Nanobody design against a SWIM-type domain-containing protein

The site on this SWIM-type domain-containing protein poses a problem of mixed chemistry. It is built mostly from β-strands, where exposed aliphatic and aromatic side chains lie among basic and acidic ones. A binder has to cover the nonpolar surface without burying the neighbouring charges unpaired. The binder here is a nanobody (VHH), and each design is made from, and compared with, the best one so far, called the baseline. All structures, and every gain or loss in binding, come from computation and have not been checked by experiment.

Target sequence: MVKLKVSSQVRRKGYTIFKSNGVKIALETNERIHFNVKGENEEHFVIFDKKRKKFSCDCQFFALHEKPCSHIYAAYLFLKSSKRL

Starting nanobody: QVQLQESGGGLVQAGGSLRLSCAASGGTSSIKVMAWFRQAPGKAREFAAGIDWDGGETDYEDSVKGRFTISRDNAKNTMYLQMNSLKPEDTAVYYCAAFVFDDDSDEFFFTFYVYWGKGTQVTVSS

Structure prediction before any mutation:
């Protein structure tokens, strides 16, 4: 399965979001899963492309760095726990 | 840039129906998903219904499933929300959202943008 390389801070924050039920599927299609993911101050959208195994997030960290944010990591944990990877 | 305009909100008695519309204009060819979100007083904005723009697949928040139907008219670039069996708990500002994907060749990540309408008020009285 795909394994995301994340910092310890991102891993810790993402795990907290996941364990607190901060990840919800909004729309699932044949090609993609769209998540609502709780952040510190606001919710963020995470999208997973099922075929290409690619993630995206609308948060500023992801936009600036093009690296997995805590929201992506939380969605990744959700996908692992539900065996959708 | 995509511009979204909601219409069809108003005051309705419990058990009644309303049909919301969201007209999209501007650079609409890249829209992949459109959705309705709603924000009740004092609460966070939350997903209500979504539709895949190409394939027409739909999904709903559990609290509206069976009562609300999302649909689209591609010729008019317009999304609809048929709301039946309305309850006072459905009182909220309803927002149209469009998800626009950027075709990025990154190996592991891609980019998208979300555009929002101004919202339309739905008030359900008992």
């Amino acid at each position: 399965m795909v394994k995301l390389k994340v910092s310890s801070q991102v891993r810790r924050k993402g795990y907290t979001i996941f364990k607190s039920n901060g990840v919800k599927i909004a729309l699932e299609t044949n090609e993609r899963i769209h998540f609502n993911v709780k952040g510190e101050n606001e919710e963020h959208f995470v999208i997973f492309d099922k075929k290409r195994k690619k993630f995206s997030c609308d948060c500023q960290f992801f936009a600036l760095h093009e690296k997995p944010c805590s929201h992506i990591y939380a969605a990744y944990l959700f996908l692992k726990s539900s065996k959708r990877l | 840039q995509v511009q979204l305009q909601e219409s069809g909100g108003g005051l309705v008695q419990a058990g009644g129906s309303l049909r919301l519309s969201c007209a999209a204009s501007g650079g609409t060819s890249s829209i992949k998903v459109m959705a309705w979100f709603r924000q009740a007083p004092g609460k966070a904005r939350e997903f209500a219904a979504g539709i895949d723009w190409d394939g027409g697949e739909t999904d709903y928040e559990d609290s509206v499933k069976g009562r609300f139907t999302i649909s689209r008219d591609n010729a008019k670039n317009t999304m609809y929300l048929q709301m039946n069996s309305l309850k006072p708990e459905d009182t909220a500002v309803y927002y149209c959202a469009a998800f626009v994907f950027d075709d990025d060749s990154d190996e592991f990540f891609f980019t998208f943008y979300v555009y929002w309408g101004k919202g339309t008020q739905v008030t359900v009285s008992s």

Residues are numbered sequentially along each chain, not by an antibody scheme. In the starting model, the nanobody's CDR3 spreads Phe99, Phe101, Phe109, Phe110 and Phe112 over the target. CDR1 and CDR2 lie along the stretch from target Leu27 to His34, while framework residues Phe37 and Trp116 meet target Phe45.

1. Phe101Glu, in CDR3, is predicted to be strongly deleterious. The phenylalanine rests against target Arg32 and Ile47, and with glutamate in its place the nanobody cannot be positioned reliably on the target. A carboxylate could in principle pair with the arginine, but losing the ring and bringing a charge up to the nonpolar Ile47 probably costs more than such a pair could return. The starting design remains the baseline.

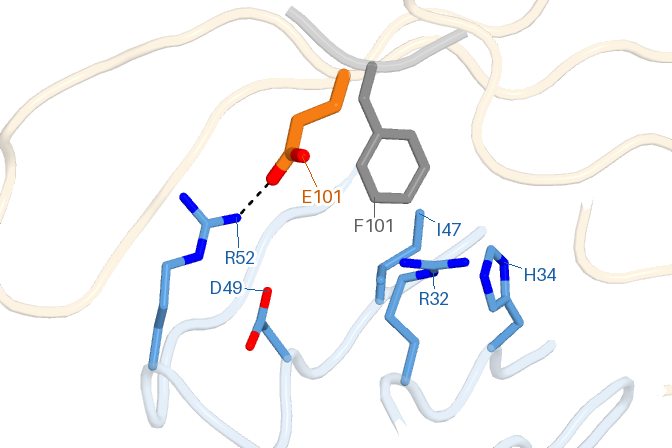
Phe101Glu, with the old side chain in gray, the new one in orange, and target Arg32, His34, Ile47, Asp49 and Arg52 in blue. Only one of the repeated predictions is pictured each time, with dashes for its possible hydrogen bonds; the text counts only contacts that most of the models share.

2. Ser105Gln, further along CDR3, is predicted to be neutral. Neither serine nor glutamine makes a persistent contact with the target, so one polar side chain replaces another where it seems to have little to do. Ser105 stays.

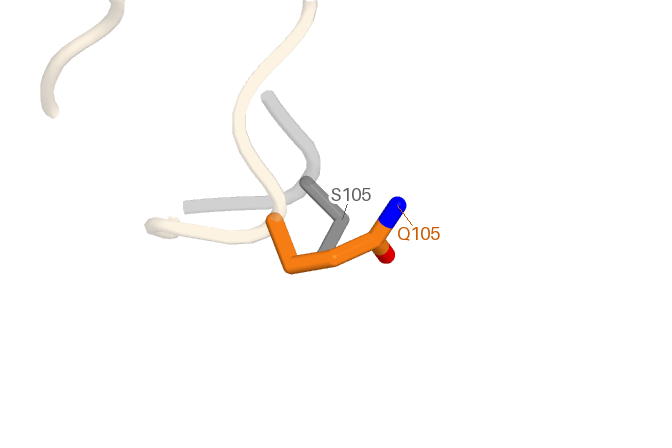
Ser105Gln, with no target residue near enough to be drawn.

3. Asp52Ile and Asp59Asn in CDR2, together with Phe109Ile in CDR3, give a much lower predicted affinity. In the baseline, Asp52 touches target Thr29 and forms a salt bridge with Arg32. The nanobody's Asp59 lies against target Leu27 and hydrogen-bonds to the backbone of Glu28, and its Phe109 covers target Phe55, Phe62, Glu66 and Pro68. The variant has no dependable bound model, and this design alone cannot say which substitution is responsible. None is kept.

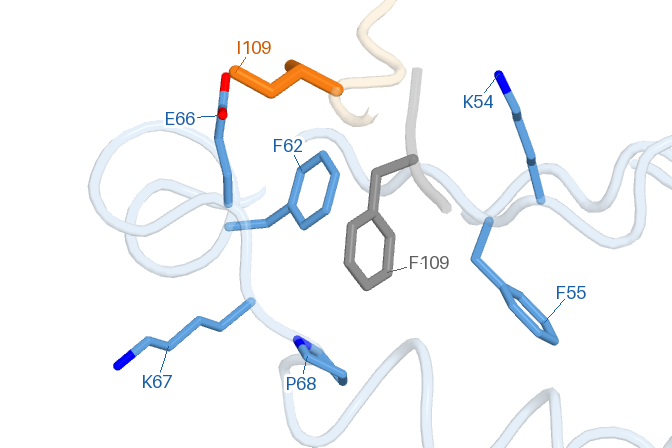
Phe109Ile, with the variant laid onto the earlier design's pose, near target Lys54, Phe55, Phe62, Glu66, Lys67 and Pro68.

4. With Lys32Asp in CDR1, predicted affinity is lower. Both the lysine and the aspartate only graze the target's Arg32. Exchanging a positive charge for a negative one beside an arginine looks attractive, but no salt bridge forms in the model, and the contacts do not account for the loss. The baseline keeps its lysine.

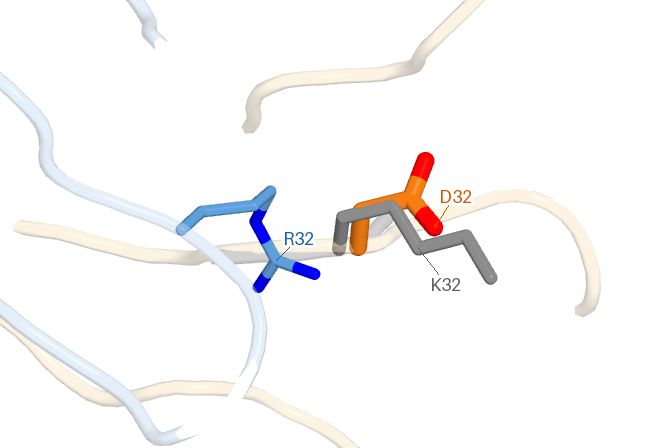
Lys32Asp in the nanobody, beside target Arg32.

5. Ser105Ala leaves predicted affinity essentially unchanged. Alanine, like the serine it replaces, has no lasting contact with the target. Since both lengthening the side chain and removing its hydroxyl make little difference, this position appears tolerant. The substitution is not adopted.

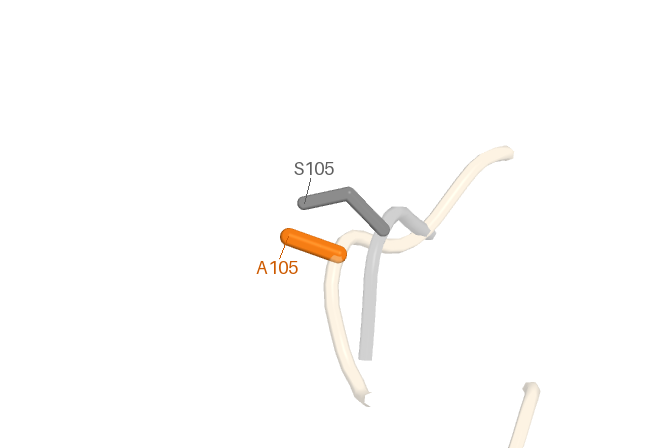
Ser105Ala, with no target residue within drawing distance.

6. Phe109Lys, in CDR3, is predicted to be neutral. The ring's contacts with target Phe55, Phe62 and Pro68 disappear, but the lysine lies along target Glu66 and forms a salt bridge with it. Nearby, the nanobody's Phe110 gains contact with target Asp49, while its Asp106 loses both a backbone hydrogen bond to target Lys54 and an unfavourable approach to Glu66. The gains and losses seem to cancel, and Phe109 stays.

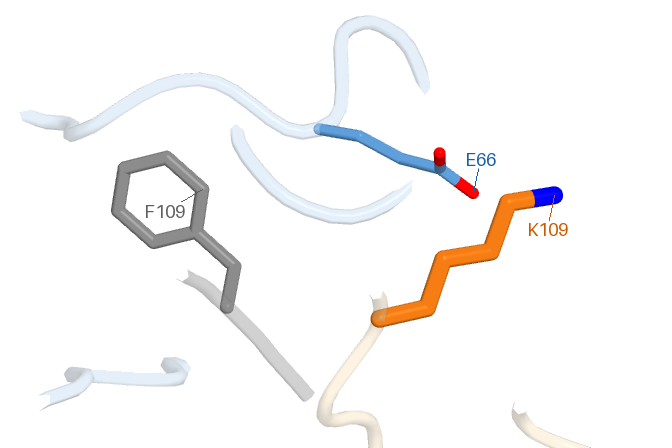
Phe109Lys beside target Glu66, with the old binder laid onto the new pose.

7. Lys32Tyr is predicted to be deleterious. Where the lysine only brushes target Arg32, the tyrosine settles against both Arg32 and Ile47, and the nanobody's Phe101 loses its contacts with those same residues. CDR2 also changes: Glu57 gains contact and a hydrogen bond with target Asn30, while Asp52 comes close to the like charge of target Glu31. The likely reading is that the new ring competes with Phe101 for a surface that is already covered. The baseline is unchanged.

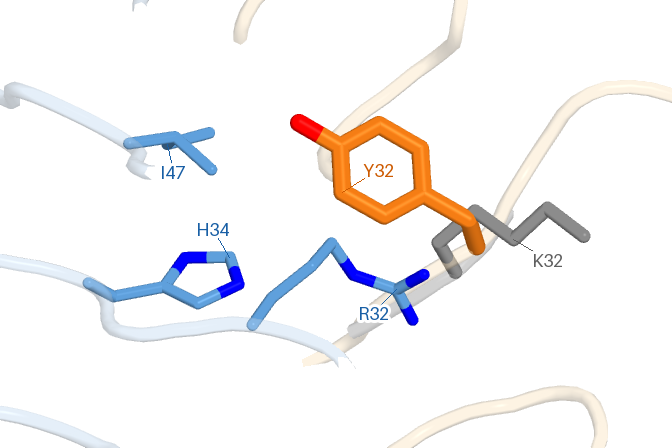
Lys32Tyr in the nanobody, with target Arg32, His34 and Ile47.

8. Asp52Ile on its own lowers predicted affinity sharply. Isoleucine cannot replace the aspartate's salt bridge to target Arg32, made beside Thr29, and again no reliable complex emerges. This substitution is enough to produce a loss like that of design 3, although that does not show the other two to be harmless. The charge pair appears to be an anchor for CDR2, and Asp52 is retained.

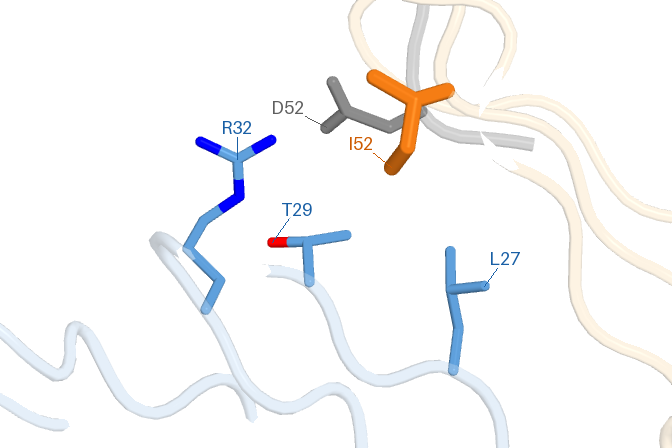
Asp52Ile, with target Leu27, Thr29 and Arg32.

9. Val33Ala, in CDR1, is predicted to be beneficial. Valine presses against target Leu27 and His34, whereas alanine makes only glancing contact with these and with Arg32. The nanobody's Phe99 now reaches target His34, although its Asp106 loses the backbone hydrogen bond to Lys54 and its Phe109 no longer meets Pro68. Removing two methyl groups may relieve crowding and let the histidine settle against an aromatic partner. This design becomes the baseline.

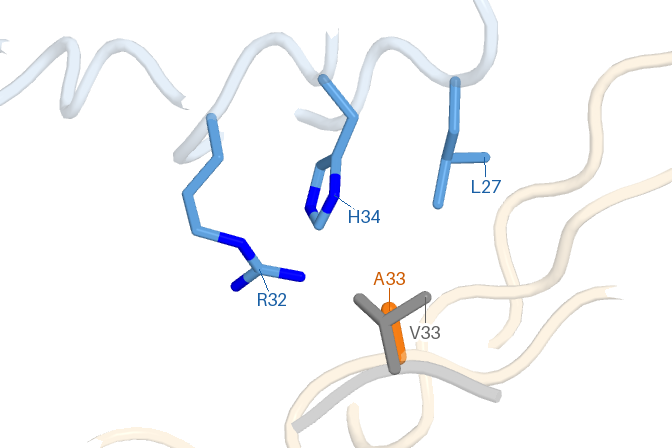
Val33Ala, with target Leu27, Arg32 and His34.

10. Predicted affinity is lower with Val114Ile, near the end of CDR3. Both side chains sit against target Phe45, so the contacts offer no clear explanation. That ring is also surrounded by the nanobody's Phe37, Phe99, Phe112 and Trp116, and there may be little room for an extra carbon. Val114 stays.

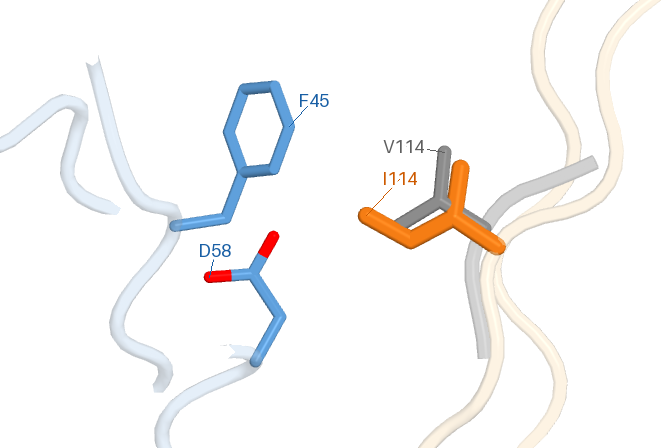
Val114Ile, with target Phe45 and Asp58.

11. Phe101Ile raises predicted affinity. The isoleucine meets target Arg32 and Ile47, just as the phenylalanine does, so the partners alone do not explain the gain. Set beside the glutamate of design 1, the result suggests that this position needs nonpolar contact but not an aromatic ring, and a compact branched side chain may simply fit better. Ile101 joins Ala33 in the baseline.

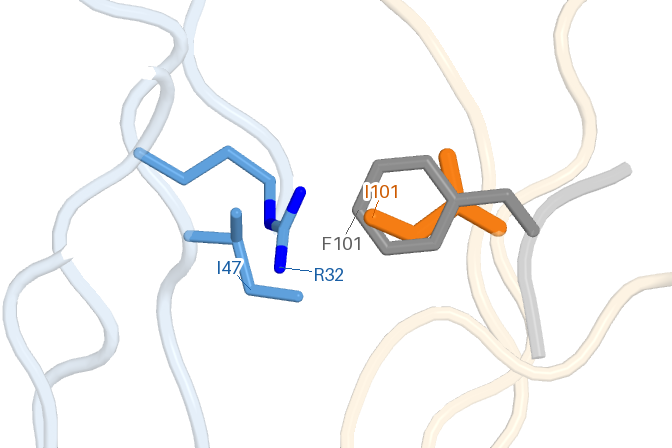
Phe101Ile, with target Arg32 and Ile47.

12. Asp104Asn, in CDR3, is predicted to be beneficial. Neither residue holds a steady contact with the target, so no direct interaction accounts for this. The substitution removes a charge from an acidic run in the loop while preserving shape, and in the starting model Asp104 lies near target Glu66. Weaker repulsion, within the loop or toward the target, is one possible cause. Asn104 is carried forward.

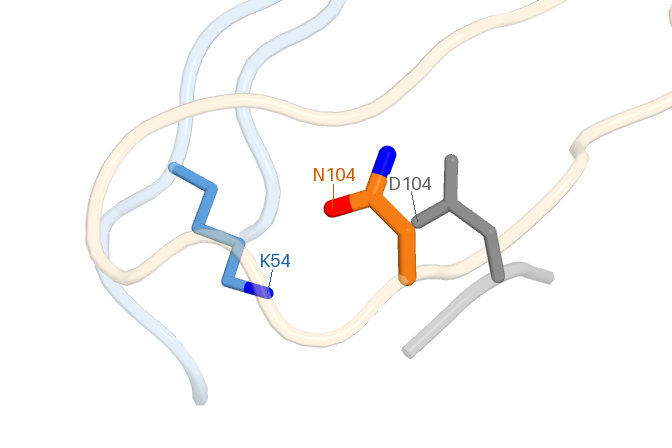
Asp104Asn, with target Lys54.

13. Asp106Gly, in the same acidic run, makes no appreciable difference to predicted affinity. The aspartate only skims target Lys54, while the glycine forms a backbone hydrogen bond to it. Added flexibility may offset that bond, and removing a negative charge from this loop is evidently not always enough for a predicted gain. The baseline keeps Asp106.

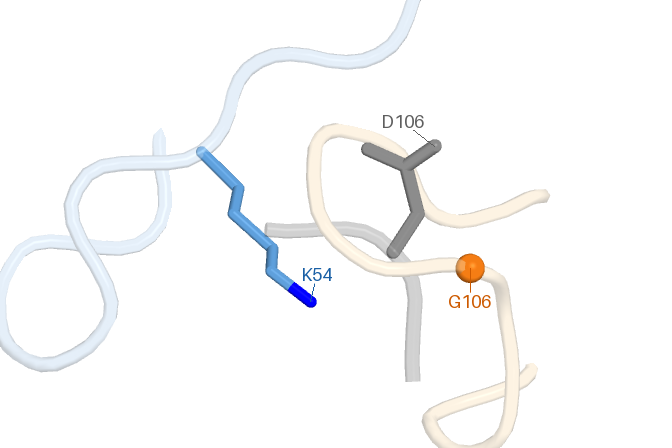
Asp106Gly, with target Lys54.

14. Gly50Met in CDR2, combined with Asp106Gly and Phe108Ser in CDR3, gives a higher predicted affinity. Gly50 scarcely reaches target Leu27, whereas the methionine lies across target Ala26, Leu27 and His34. Gly106 has no stable contact this time, and position 108 only brushes target Lys54 with either side chain. CDR2 gives up hydrogen bonds from Glu57 to target Asn30 and from Asp59 to the backbone of target Glu28. New nonpolar burial by Met50 is the most visible gain, and Asp106Gly alone is predicted to be neutral, but neither Met50 nor Ser108 is tested separately, so the credit belongs to the combination. All three enter the baseline.

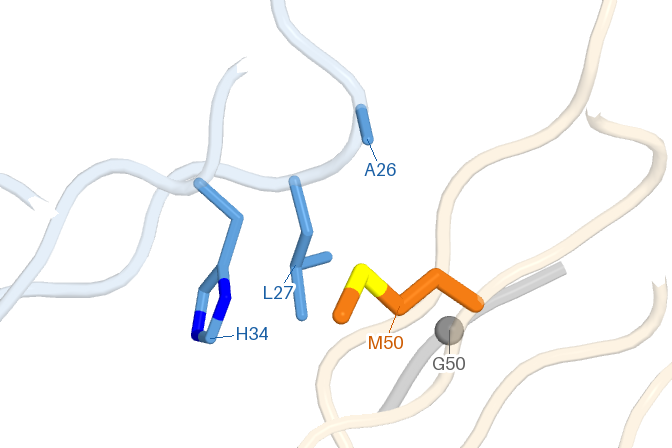
Gly50Met, with target Ala26, Leu27 and His34.

15. Ala33Met is predicted to be strongly deleterious. The alanine lightly touches target Arg32 and His34, while the methionine bears on Leu27 and His34, which the nanobody's Met50 already covers. Ile101 gains contact with target Arg32, but the backbone of the nanobody's Lys32 loses its hydrogen bond to that arginine. Together with Val33Ala, this suggests that bulk at position 33 disturbs the surrounding fit even as it adds contact of its own. Ala33 stays.

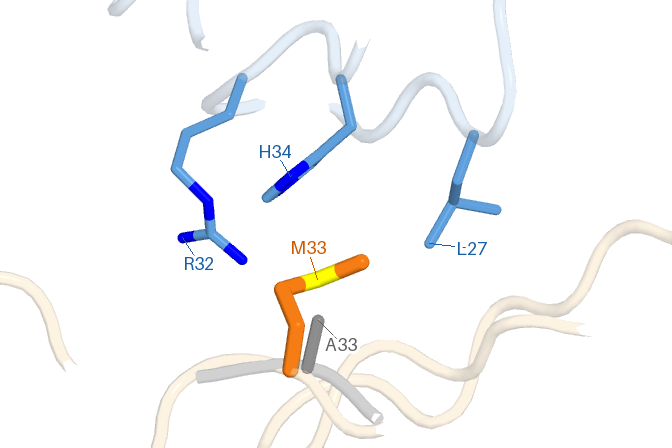
Ala33Met, with target Leu27, Arg32 and His34.

16. With Ile101Met, predicted affinity is far lower. In the current baseline the isoleucine sits against target Ile47. The methionine lies against target Arg32 instead, and the salt bridge from the nanobody's Asp103 to target Arg52 is lost. Being nonpolar therefore seems insufficient here: phenylalanine and isoleucine both cover Ile47, and the flexible, unbranched methionine does not. Ile101 is retained.

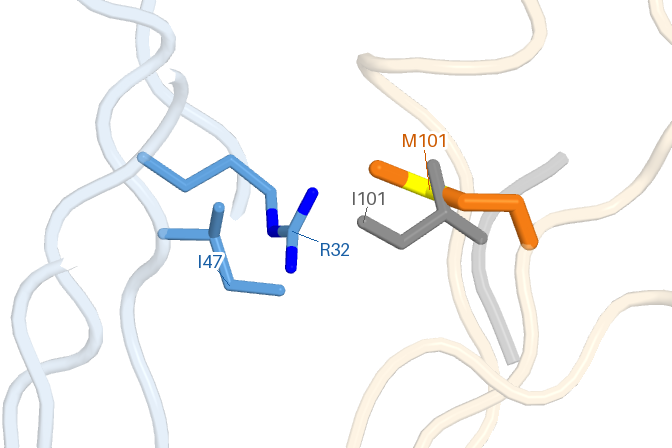
Ile101Met, with target Arg32 and Ile47.

17. Phe109Gly causes a large drop in predicted affinity. The ring rests on target Phe62 and Glu66, whereas glycine manages only a marginal contact with target Arg52. The nanobody's Glu107 also comes near the like charge of Glu66, and its Glu57 loses contact with target Thr29. Lysine at this position, tried on the starting design, offers a salt bridge in exchange for the ring. Glycine offers nothing comparable and probably loosens the loop as well. Phe109 stays.

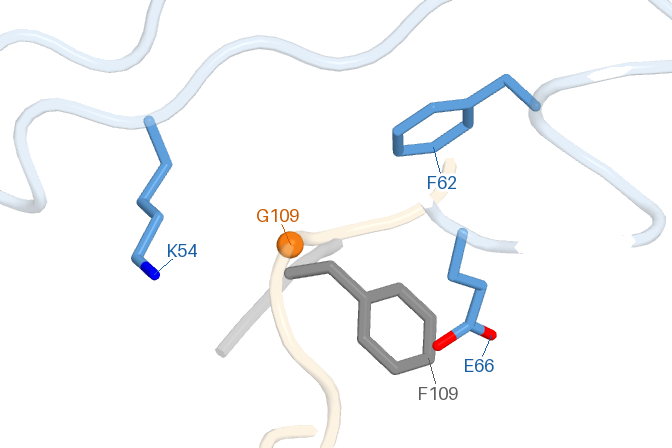
Phe109Gly, with target Lys54, Phe62 and Glu66.

The best design overall is design 14, which carries Val33Ala, Gly50Met, Phe101Ile, Asp104Asn, Asp106Gly and Phe108Ser. Its predicted affinity is much higher than that of the starting nanobody, and its interface is modelled with confidence.

Final nanobody: QVQLQESGGGLVQAGGSLRLSCAASGGTSSIKAMAWFRQAPGKAREFAAMIDWDGGETDYEDSVKGRFTISRDNAKNTMYLQMNSLKPEDTAVYYCAAFVIDDNSGESFFTFYVYWGKGTQVTVSS

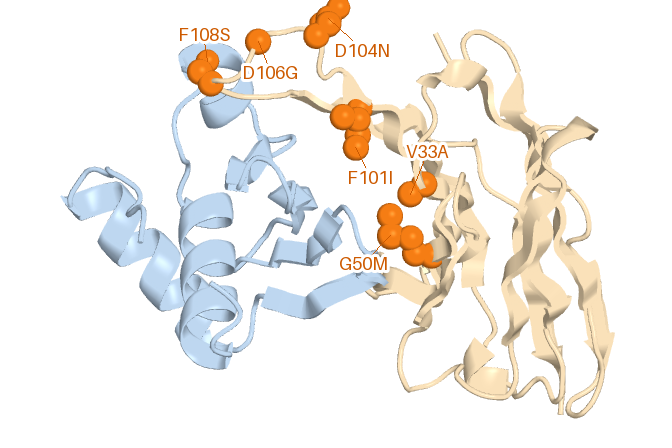
The whole final complex, with the target in pale blue, the nanobody in pale orange, and the side chains that differ from the start as orange spheres.

For this target, the predictions favor a closely fitted nonpolar core over the strands. Target Phe45 is surrounded by the nanobody's Phe37, Phe99, Phe112, Val114 and Trp116, and target Ile47 is covered by Ile101, Phe110 and Phe112. The last two extend onto the target strand running from Lys54 to Cys57, where the backbones of the nanobody's Glu107 and Phe110 add hydrogen bonds. Most of these aromatic residues are never varied, so their importance is inferred from the model. Among the side chains tried, position 101 does best with a branched aliphatic one that stays on Ile47, and position 114 prefers valine to isoleucine.

Around that core, the predictions favor an aspartate at position 52 to pair with target Arg32, and the final model has a further salt bridge from the nanobody's Asp103 to target Arg52. Near target Leu27 and His34, they favor a small residue at position 33, with methionine at 50 as part of the combination that includes Gly106 and Ser108. Position 109 needs a side chain that engages the region around target Glu66, either as an aromatic ring or as a positive charge. Asparagine is preferred to aspartate at 104, while 105 and 106 tolerate the substitutions tried. The changes to avoid are a hydrophobic replacement for Asp52, glutamate or methionine at 101, glycine at 109, aspartate or tyrosine in place of Lys32, and extra bulk at 33 or 114, where other binder residues already cover the neighbouring target surface.